# Tuning a minibinder against a DUF4265 domain

The target is a bacterial protein containing the DUF4265 domain, and the sequence shown may be only one domain of it. The binding site combines exposed β-strands with neighboring loops.

Target sequence: MSNDPIAKVLFRVPDDEGSATVEMLWTIPLGDERYKLDNSPFYAYGVSWQDTVFAPVDAQEGLPTFQSVVAKSGNRTVRIILDPPVSPGNTSDQVLQGLVALGCSYEGANPGYMSVNIPPGIELQQVCSYLVQQDAQWEHADPTYESLFPDEA

Starting minibinder, 88 residues: MSLSLDEEYRDEFREKLEEIVGREVEAGDNPWEFIVEDPPPDFSALLNELFDALQERIEEDGEPDEIHWSMREVGNRVRVTVQDRIPR

Predicted starting complex, target first:
Amino acid sequence: MSNDPIAKVLFRVPDDEGSATVEMLWTIPLGDERYKLDNSPFYAYGVSWQDTVFAPVDAQEGLPTFQSVVAKSGNRTVRIILDPPVSPGNTSDQVLQGLVALGCSYEGANPGYMSVNIPPGIELQQVCSYLVQQDAQWEHADPTYESLFPDEA
Amino acid sequence: MSLSLDEEYRDEFREKLEEIVGREVEAGDNPWEFIVEDPPPDFSALLNELFDALQERIEEDGEPDEIHWSMREVGNRVRVTVQDRIPR
């Protein structure tokens, strides 16, 4: 049974000029202003569950705030929109069951929006191909689309 | 689009948020979204303290929920969203 302390790290995610999304992620403190993520992020890009981040207290936020990645865990993240929203046995539930069968896990912000974790032993392309086959609405979060396909920008 | 938490938690949370802001807080598009105009300068820290208290209350009541929060800032307007971390 784990007795690890829990901490929160703030992520500021710019959306466009003049706006930002701020999300709080659950973490395990490691000392020296480093934290291991204990969430699959819903909005932040380039970070995944169990990554180690450097997050000093930001003077303006007053909270430990993400500054940089110290170590990648090997987990990756994609996000999906489920229409219809998930309910037991419906087509969206079947999409999620397929992701679990591939070895992924997920967290939901609501029944229509999920952050999917892809563990290191699972091929990212396999998960992406599955989602395309399901005609799912989804996005790359970590690695980002731009980092995977820099020539397509 | 529903957080699984009992509405009693939401009502208490809203009251405490209004105390911090010093005015009534408008509901957003769903029950666990709140619109704050002209938030105080240290709003992120104040909000986090409020969510820490909410999480502690949930744990004391024996509920399994783990909450996540986010906010979207556009000018002087902030949309606060509380989310259930675990799918139901």
């Amino acid at each position: 049974m784990s007795n690890d302390p829990i901490a929160k790290v703030l992520f500021r995610v710019p959306d466009d000029e003049g706006s930002a999304t701020v999300e709080m992620l659950w973490t395990i403190p490691l000392g020296d202003e480093r934290y291991k993520l204990d969430n699959s992020p819903f909005y932040a890009y380039g970070v995944s569950w169990q990554d180690t981040v450097f997050a000093p207290v930001d003077a303006q936020e007053g909270l430990p705030t993400f500054q940089s990645v110290v170590a990648k865990s090997g987990n990756r993240t994609v996000r999906i929109i489920l229409d219809p929203p998930v309910s037991p046995g419906n087509t969206s539930d079947q999409v999620l069951q397929g992701l679990v069968a591939l070895g992924c896990s997920y967290e939901g912000a609501n029944p229509g929006y999920m952050s999917v974790n892809i563990p290191p032993g699972i091929e990212l392309q396999q998960v992406c191909s599955y989602l395309v086959q399901q005609d799912a609405q989804w996005e790359h979060a970590d690695p980002t689309y731009e980092s995977l396909f820099p020539d397509e920008a | 689009m529903s957080l699984s938490l009992d509405e009693e938690y939401r009502d208490e949370f809203r009251e405490k948020l209004e105390e911090i802001v010093g005015r009534e807080v408008e509901a957003g598009d769903n029950p666990w979204e709140f619109i704050v105009e002209d938030p105080p300068p240290d709003f992120s820290a104040l909000l986090n303290e409020l969510f820490d208290a909410l999480q502690e209350r949930i744990e004391e009541d024996g509920e399994p929920d783990e909450i996540h929060w986010s906010m979207r800032e556009v000018g002087n307007r902030v949309r606060v969203t509380v989310q259930d971390r675990i799918p139901r």

In the starting model, the binder's second strand pairs backbone to backbone with the target strand running from Ser19 to Trp26. The binder's second helix lies near target Lys8, Glu61 and Leu63, and its C-terminal tail reaches toward target Asp38 and Glu107.

All structures and binding effects described here come from computation rather than measurement. Every mutation is in the binder, and each candidate is compared with the reference, the best design so far.

## 1. Ser44→Leu + Glu73→Gln

Ser44, in the second helix, hydrogen-bonds to target Glu61. Glu73, in the second strand, forms a salt bridge with target Arg12 and pairs its backbone with Ala20. Is the predicted effect of these mutations on affinity positive, negative, or null?

Negative. The candidate has no reliable docked arrangement, so its contacts are unknown. Leucine lacks serine's hydroxyl and glutamine lacks glutamate's charge, and either loss could matter.

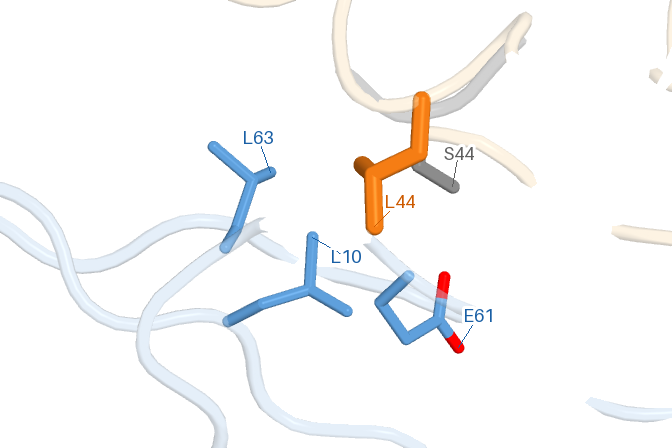
Ser44→Leu is overlaid on the earlier design's pose near target Leu10, Glu61 and Leu63, with the old side chain gray, the new one orange and target residues blue. Only one of the repeated predictions is pictured each time, with dashes for its possible hydrogen bonds; the text goes by what most predictions agree on, which may be fewer bonds.

## 2. Glu73→Gln

Here the partner of target Arg12 changes by itself, from an acid to an amide of similar size. Is the target predicted to be bound less tightly?

Yes, less tightly, again without a trustworthy pose. This mutation alone is enough to do harm, plausibly because a neutral amide cannot form the salt bridge.

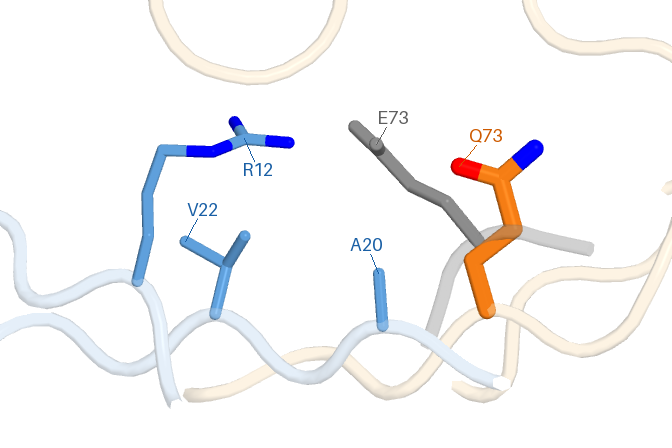
Glu73→Gln is shown with target Arg12, Ala20 and Val22.

## 3. Glu73→Leu + Asp84→Glu

Glu73 pairs with target Arg12, while Asp84, in the third strand, only grazes target Gly108 and Ala109. Does this candidate enhance predicted binding?

No, predicted binding is diminished, and the binder's placement is uncertain. Leucine offers Arg12 no charge, which makes it the likelier cause, although the longer acid at position 84 is not tested separately.

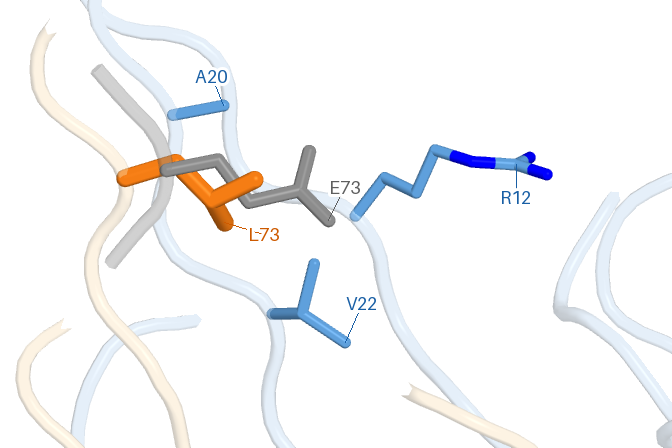
Glu73→Leu is shown with target Arg12, Ala20 and Val22.

## 4. Met71→Val + Gly75→His

Met71, in the second strand, meets target Val22 through both backbone hydrogen bonding and side-chain contact. Gly75 sits in a loop with no lasting target contact. Do these mutations make the modelled association less stable?

Yes, much less stable in the prediction, and no dependable pose emerges. Valine adds a branch close to the paired backbone, and histidine may not suit a loop shape that glycine allows. The blame cannot be assigned to either.

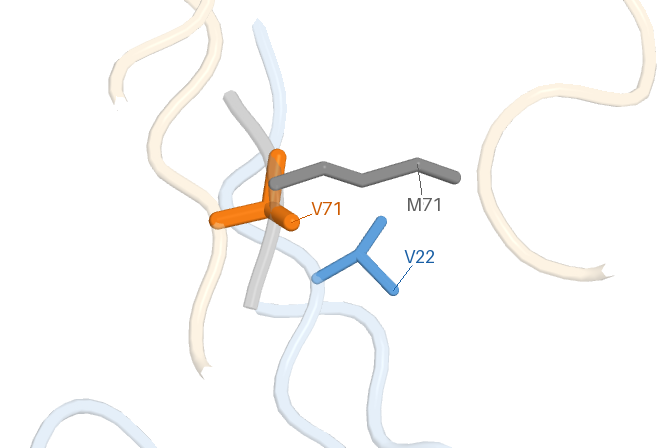
Met71→Val is shown with target Val22.

## 5. Glu73→Phe + Pro87→Phe

Aromatic rings replace Glu73, the partner of target Arg12, and Pro87, which rests against target Glu107. Is this candidate predicted to be a stronger binder than the reference, or a weaker one?

A weaker one, by a prediction that leaves the pose unresolved. Losing the acid at position 73 could account for this, so the result says little about phenylalanine at position 87.

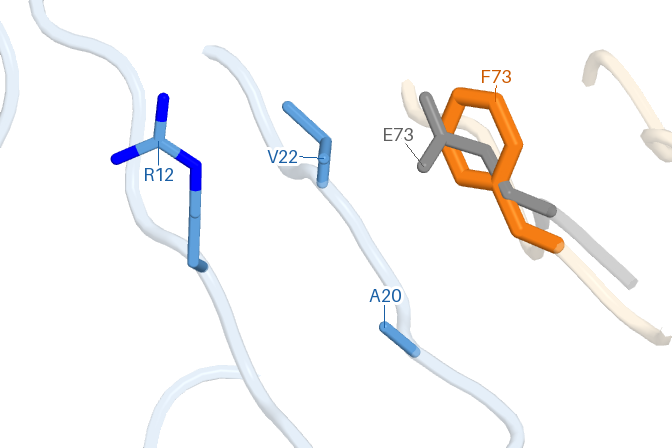
Glu73→Phe is shown with target Arg12, Ala20 and Val22.

## 6. Arg72→His

Arg72, in the second strand, forms a salt bridge with target Asp15. Is the computed effect of histidine on affinity positive, negative, or null?

Positive, and this candidate becomes the reference. His72 gives up the salt bridge but hydrogen-bonds to target Thr21 and the backbone of Ala20. In the tail, Ile86 gains contact with target Gly108, while Arg88 touches target Trp49 and forms a salt bridge with Glu107. A shorter polar side chain may fit the paired strands better, though the tail could also contribute.

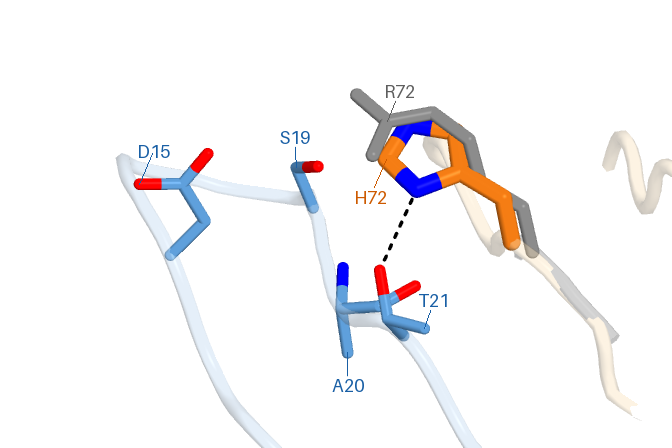
Arg72→His is shown with target Asp15, Ser19, Ala20 and Thr21.

## 7. Pro87→Arg

In the current reference, Pro87 in the tail only brushes target Tyr106. Will the target be bound less tightly in the model with arginine here?

No, the prediction is for tighter binding, and the mutation joins Arg72→His in the reference. Arg87 lies against target Glu107. Arg88 trades its contacts with target Trp49 and Glu107 for backbone pairing with Tyr106, and Trp69 loses contact with target Leu10. A positive charge probably suits this acidic patch, and removing proline may let the tail rearrange.

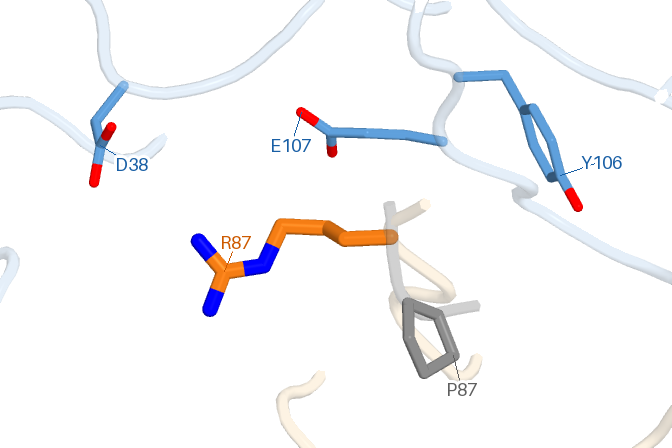
Pro87→Arg is shown with target Asp38, Tyr106 and Glu107.

## 8. His72→Ser + Ile86→Glu

His72 hydrogen-bonds to target Thr21, and Ile86 pairs its backbone with target Gly108. Is computed binding enhanced by this pair?

No, computed binding is diminished. Ser72 keeps the bond to Thr21, but Glu86 loses the backbone pairing and only skims target Tyr106 and Glu107. Arg85 also loses its salt bridge to target Glu107, amid other gains and losses. An added acid may unsettle the tail beside Glu107, but neither mutation is isolated.

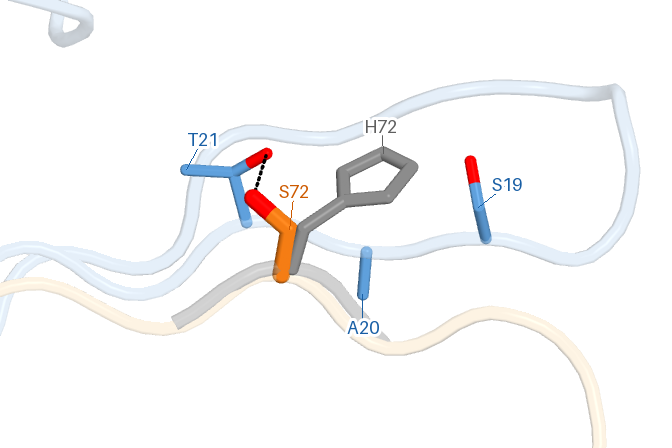
His72→Ser is shown with target Ser19, Ala20 and Thr21.

## 9. Glu73→Tyr

Glu73 still holds target Arg12 with its side chain and Ala20 with its backbone. Does tyrosine make the predicted association less stable?

Yes, the modelled association becomes less stable. Tyr73 keeps the backbone bond and leans on target Val22, while Trp69 loses its own contact with that valine. The ring's new contact apparently cannot replace the missing salt bridge.

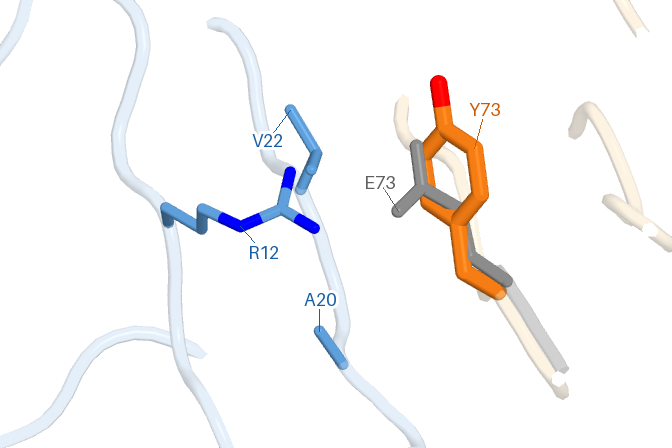
Glu73→Tyr is shown with target Arg12, Ala20 and Val22.

## 10. Glu59→Ala

Glu59, in the second helix, makes only glancing contact with target Asn3. Which better describes this candidate's predicted binding: stronger than the reference, or weaker?

Neither; it is predicted to bind about equally well, and the reference stays. Ala59 has no persistent target contact, suggesting that the glutamate contributes little at this edge of the interface.

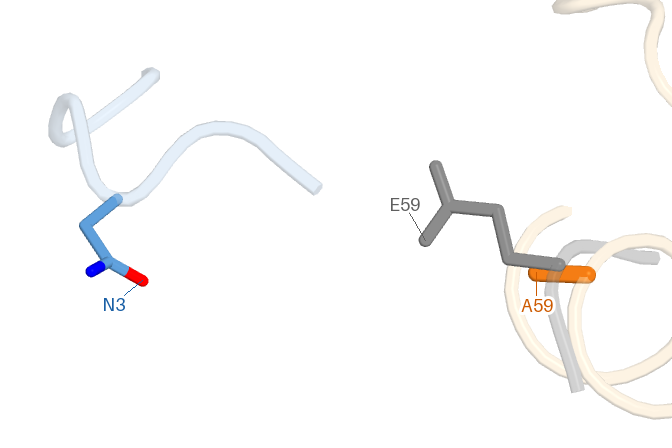
Glu59→Ala is shown with target Asn3.

## 11. Arg87→Asp

Arg87 lies against target Glu107, and aspartate makes the side chain shorter and reverses its charge. Is the predicted effect on affinity positive, negative, or null?

Negative. Asp87 makes no stable contact with the target. Farther away, Asn48 loses a hydrogen bond to target Lys8, and Trp69 loses contact with target Val22. Shorter reach and repulsion from the acidic patch are both plausible causes.

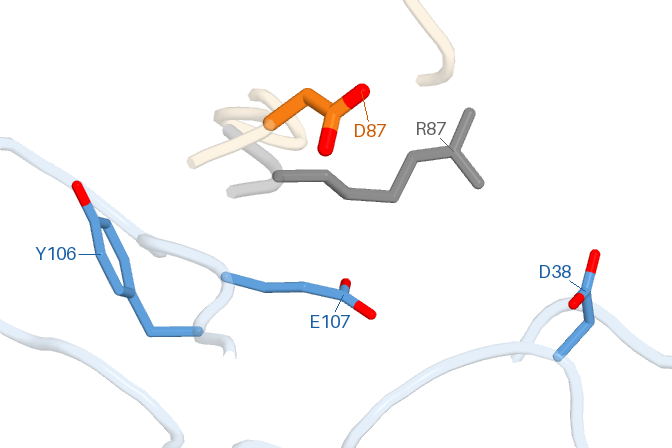
Arg87→Asp is shown with target Asp38, Tyr106 and Glu107.

## 12. Met1→Phe

Met1, at the binder's N-terminus, touches target Pro111. Is the target expected to be bound less tightly with phenylalanine here?

No, about equally tightly in the prediction, so the mutation is not kept. Phe1 spreads across target Val86, Gly108, Asn110, Pro111 and Met114. The contacts do not explain why this broader footprint brings no gain.

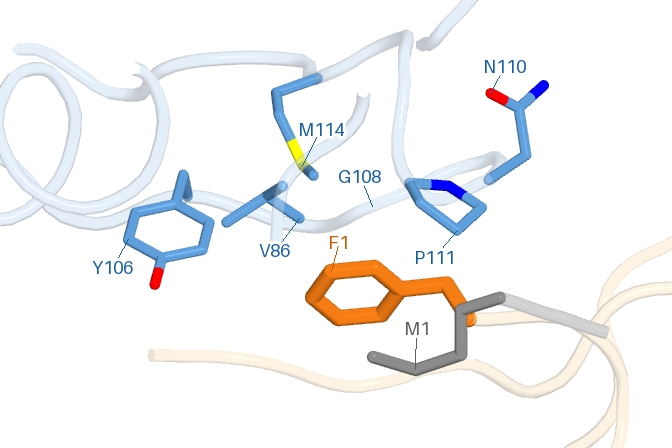
Met1→Phe is shown with target Val86, Tyr106, Gly108, Asn110, Pro111 and Met114.

## 13. Asp84→Gln

Asp84, in the third strand, sits at the fringe of target Gly108 and Ala109. Does a neutral amide enhance modelled binding?

No, modelled binding is essentially unaltered, and the reference stands. Gln84 just brushes Gly108. With no charged target partner in contact, the aspartate seems to have little to lose.

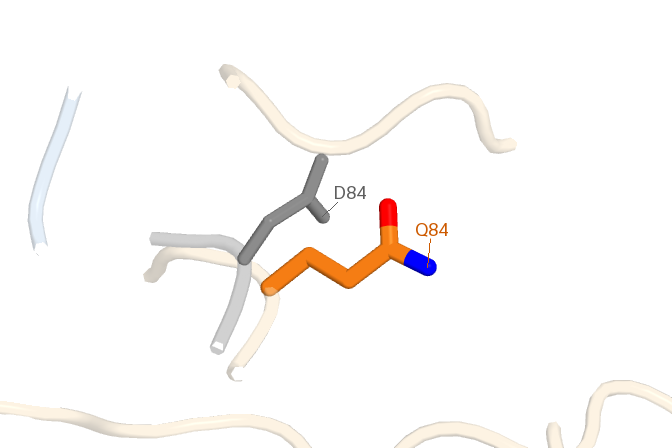
Asp84→Gln is shown with no target residue close enough to be drawn.

## 14. Glu73→Gln

This mutation now falls on a reference carrying His72 and Arg87, in which Glu73 still pairs with target Arg12 and Ala20. Does it make the computed association less stable?

Yes, the predicted loss of stability is large. Gln73 retains the backbone bond to Ala20 but lacks the salt bridge, and close contact with target Glu23 shifts from Ser70 to His68. Since size and strand pairing are preserved, the missing charge is the most likely reason.

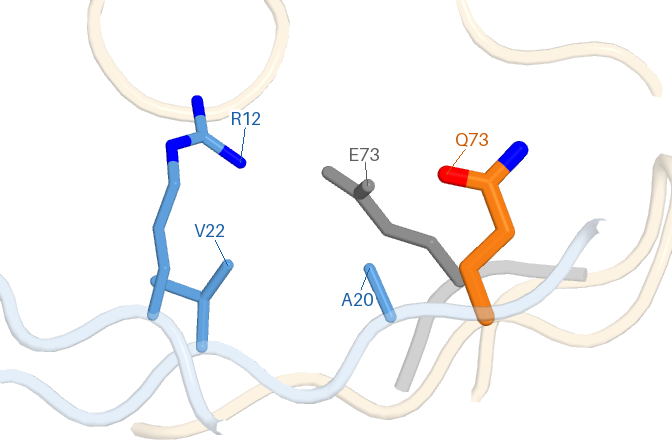
Glu73→Gln is shown with target Arg12, Ala20 and Val22.

## 15. Met71→Ser

Met71 contacts target Val22 through both its backbone and its side chain. Does serine give a stronger predicted binder than the reference, or a weaker one?

Neither; predicted binding is roughly equivalent, and the reference is unchanged. Ser71 keeps the backbone bond and loses the side-chain contact, which therefore appears dispensable. Losing methionine's bulk is thus an unlikely explanation for candidate 4.

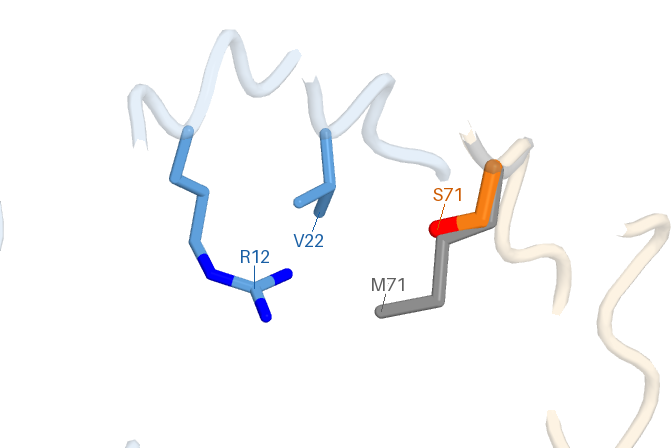
Met71→Ser is shown with target Arg12 and Val22.

## 16. Glu66→Arg + His68→Ser

Glu66, in the loop before the second strand, has no regular target contact. His68, within that strand, hydrogen-bonds to target Glu23 and rests on Phe42. Is the predicted effect on affinity positive, negative, or null?

Positive, and both mutations enter the reference. Arg66 lies against target Trp26 and forms a salt bridge with Asp38, while Ser68 only grazes target Met24 and Phe42. Arg85 loses its bond to the backbone of target Asp38, and Ile86 its pairing with target Gly108, while Met1 gains contact with target Val86 and Met114. Arginine's fit beside an aromatic ring and an acid is an appealing explanation, but neither mutation is tested alone.

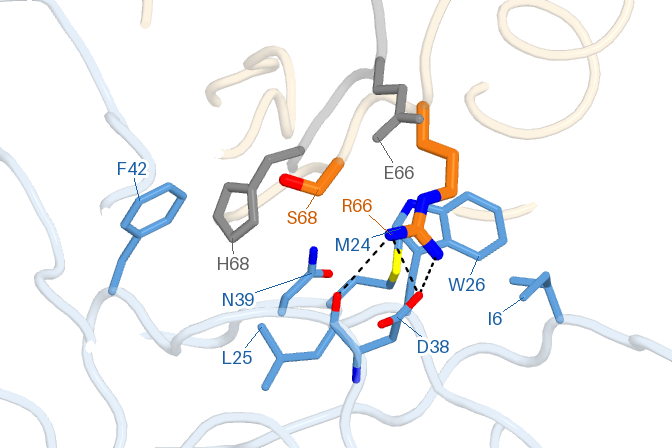
Glu66→Arg + His68→Ser is shown with target Ile6, Met24, Leu25, Trp26, Asp38, Asn39 and Phe42.

## The resulting design

Candidate 16 is the best overall, carrying Glu66→Arg + His68→Ser + Arg72→His + Pro87→Arg. It is predicted to bind far better than the starting design, and its interface is modelled with confidence.

Final sequence: MSLSLDEEYRDEFREKLEEIVGREVEAGDNPWEFIVEDPPPDFSALLNELFDALQERIEEDGEPDRISWSMHEVGNRVRVTVQDRIRR

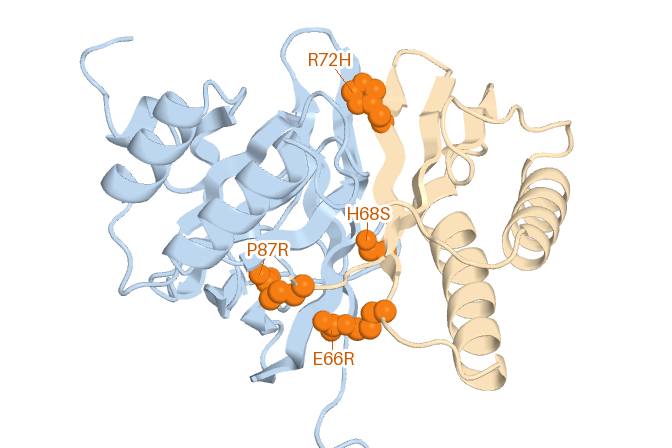
The whole final complex is shown with the target pale blue, the binder pale orange and the side chains that differ from the start as orange spheres.

## What the target wants from a binder

The predictions favor a binder strand that pairs with target Ala20, Val22, Met24 and Trp26 through binder positions 73, 71, 69 and 67. The clearest side-chain preference is glutamate at 73, facing target Arg12. Histidine is favored over arginine at 72, where it bonds to target Thr21.

Long, positive side chains appear to suit the target's acidic patch. In the final model, binder Arg87 forms a salt bridge with target Glu107 and hydrogen-bonds to Ser40 and Ser105, while binder Arg85 also engages Glu107. Binder Arg66 reaches target Asp38 and Trp26, though it is supported only in combination with Ser68.

Binder Trp69 and Phe51 cover the nonpolar surface around target Met24, and binder Asp52 pairs with target Lys8, but none of them is varied. Positions 1, 59, 71 and 84 each tolerate a substitution with little predicted effect.

The predictions argue against removing the charge at 73 or placing an acid at 87. They also disfavor Met71→Val + Gly75→His and His72→Ser + Ile86→Glu as pairs. Broader contact alone, as with Phe1, need not improve predicted affinity.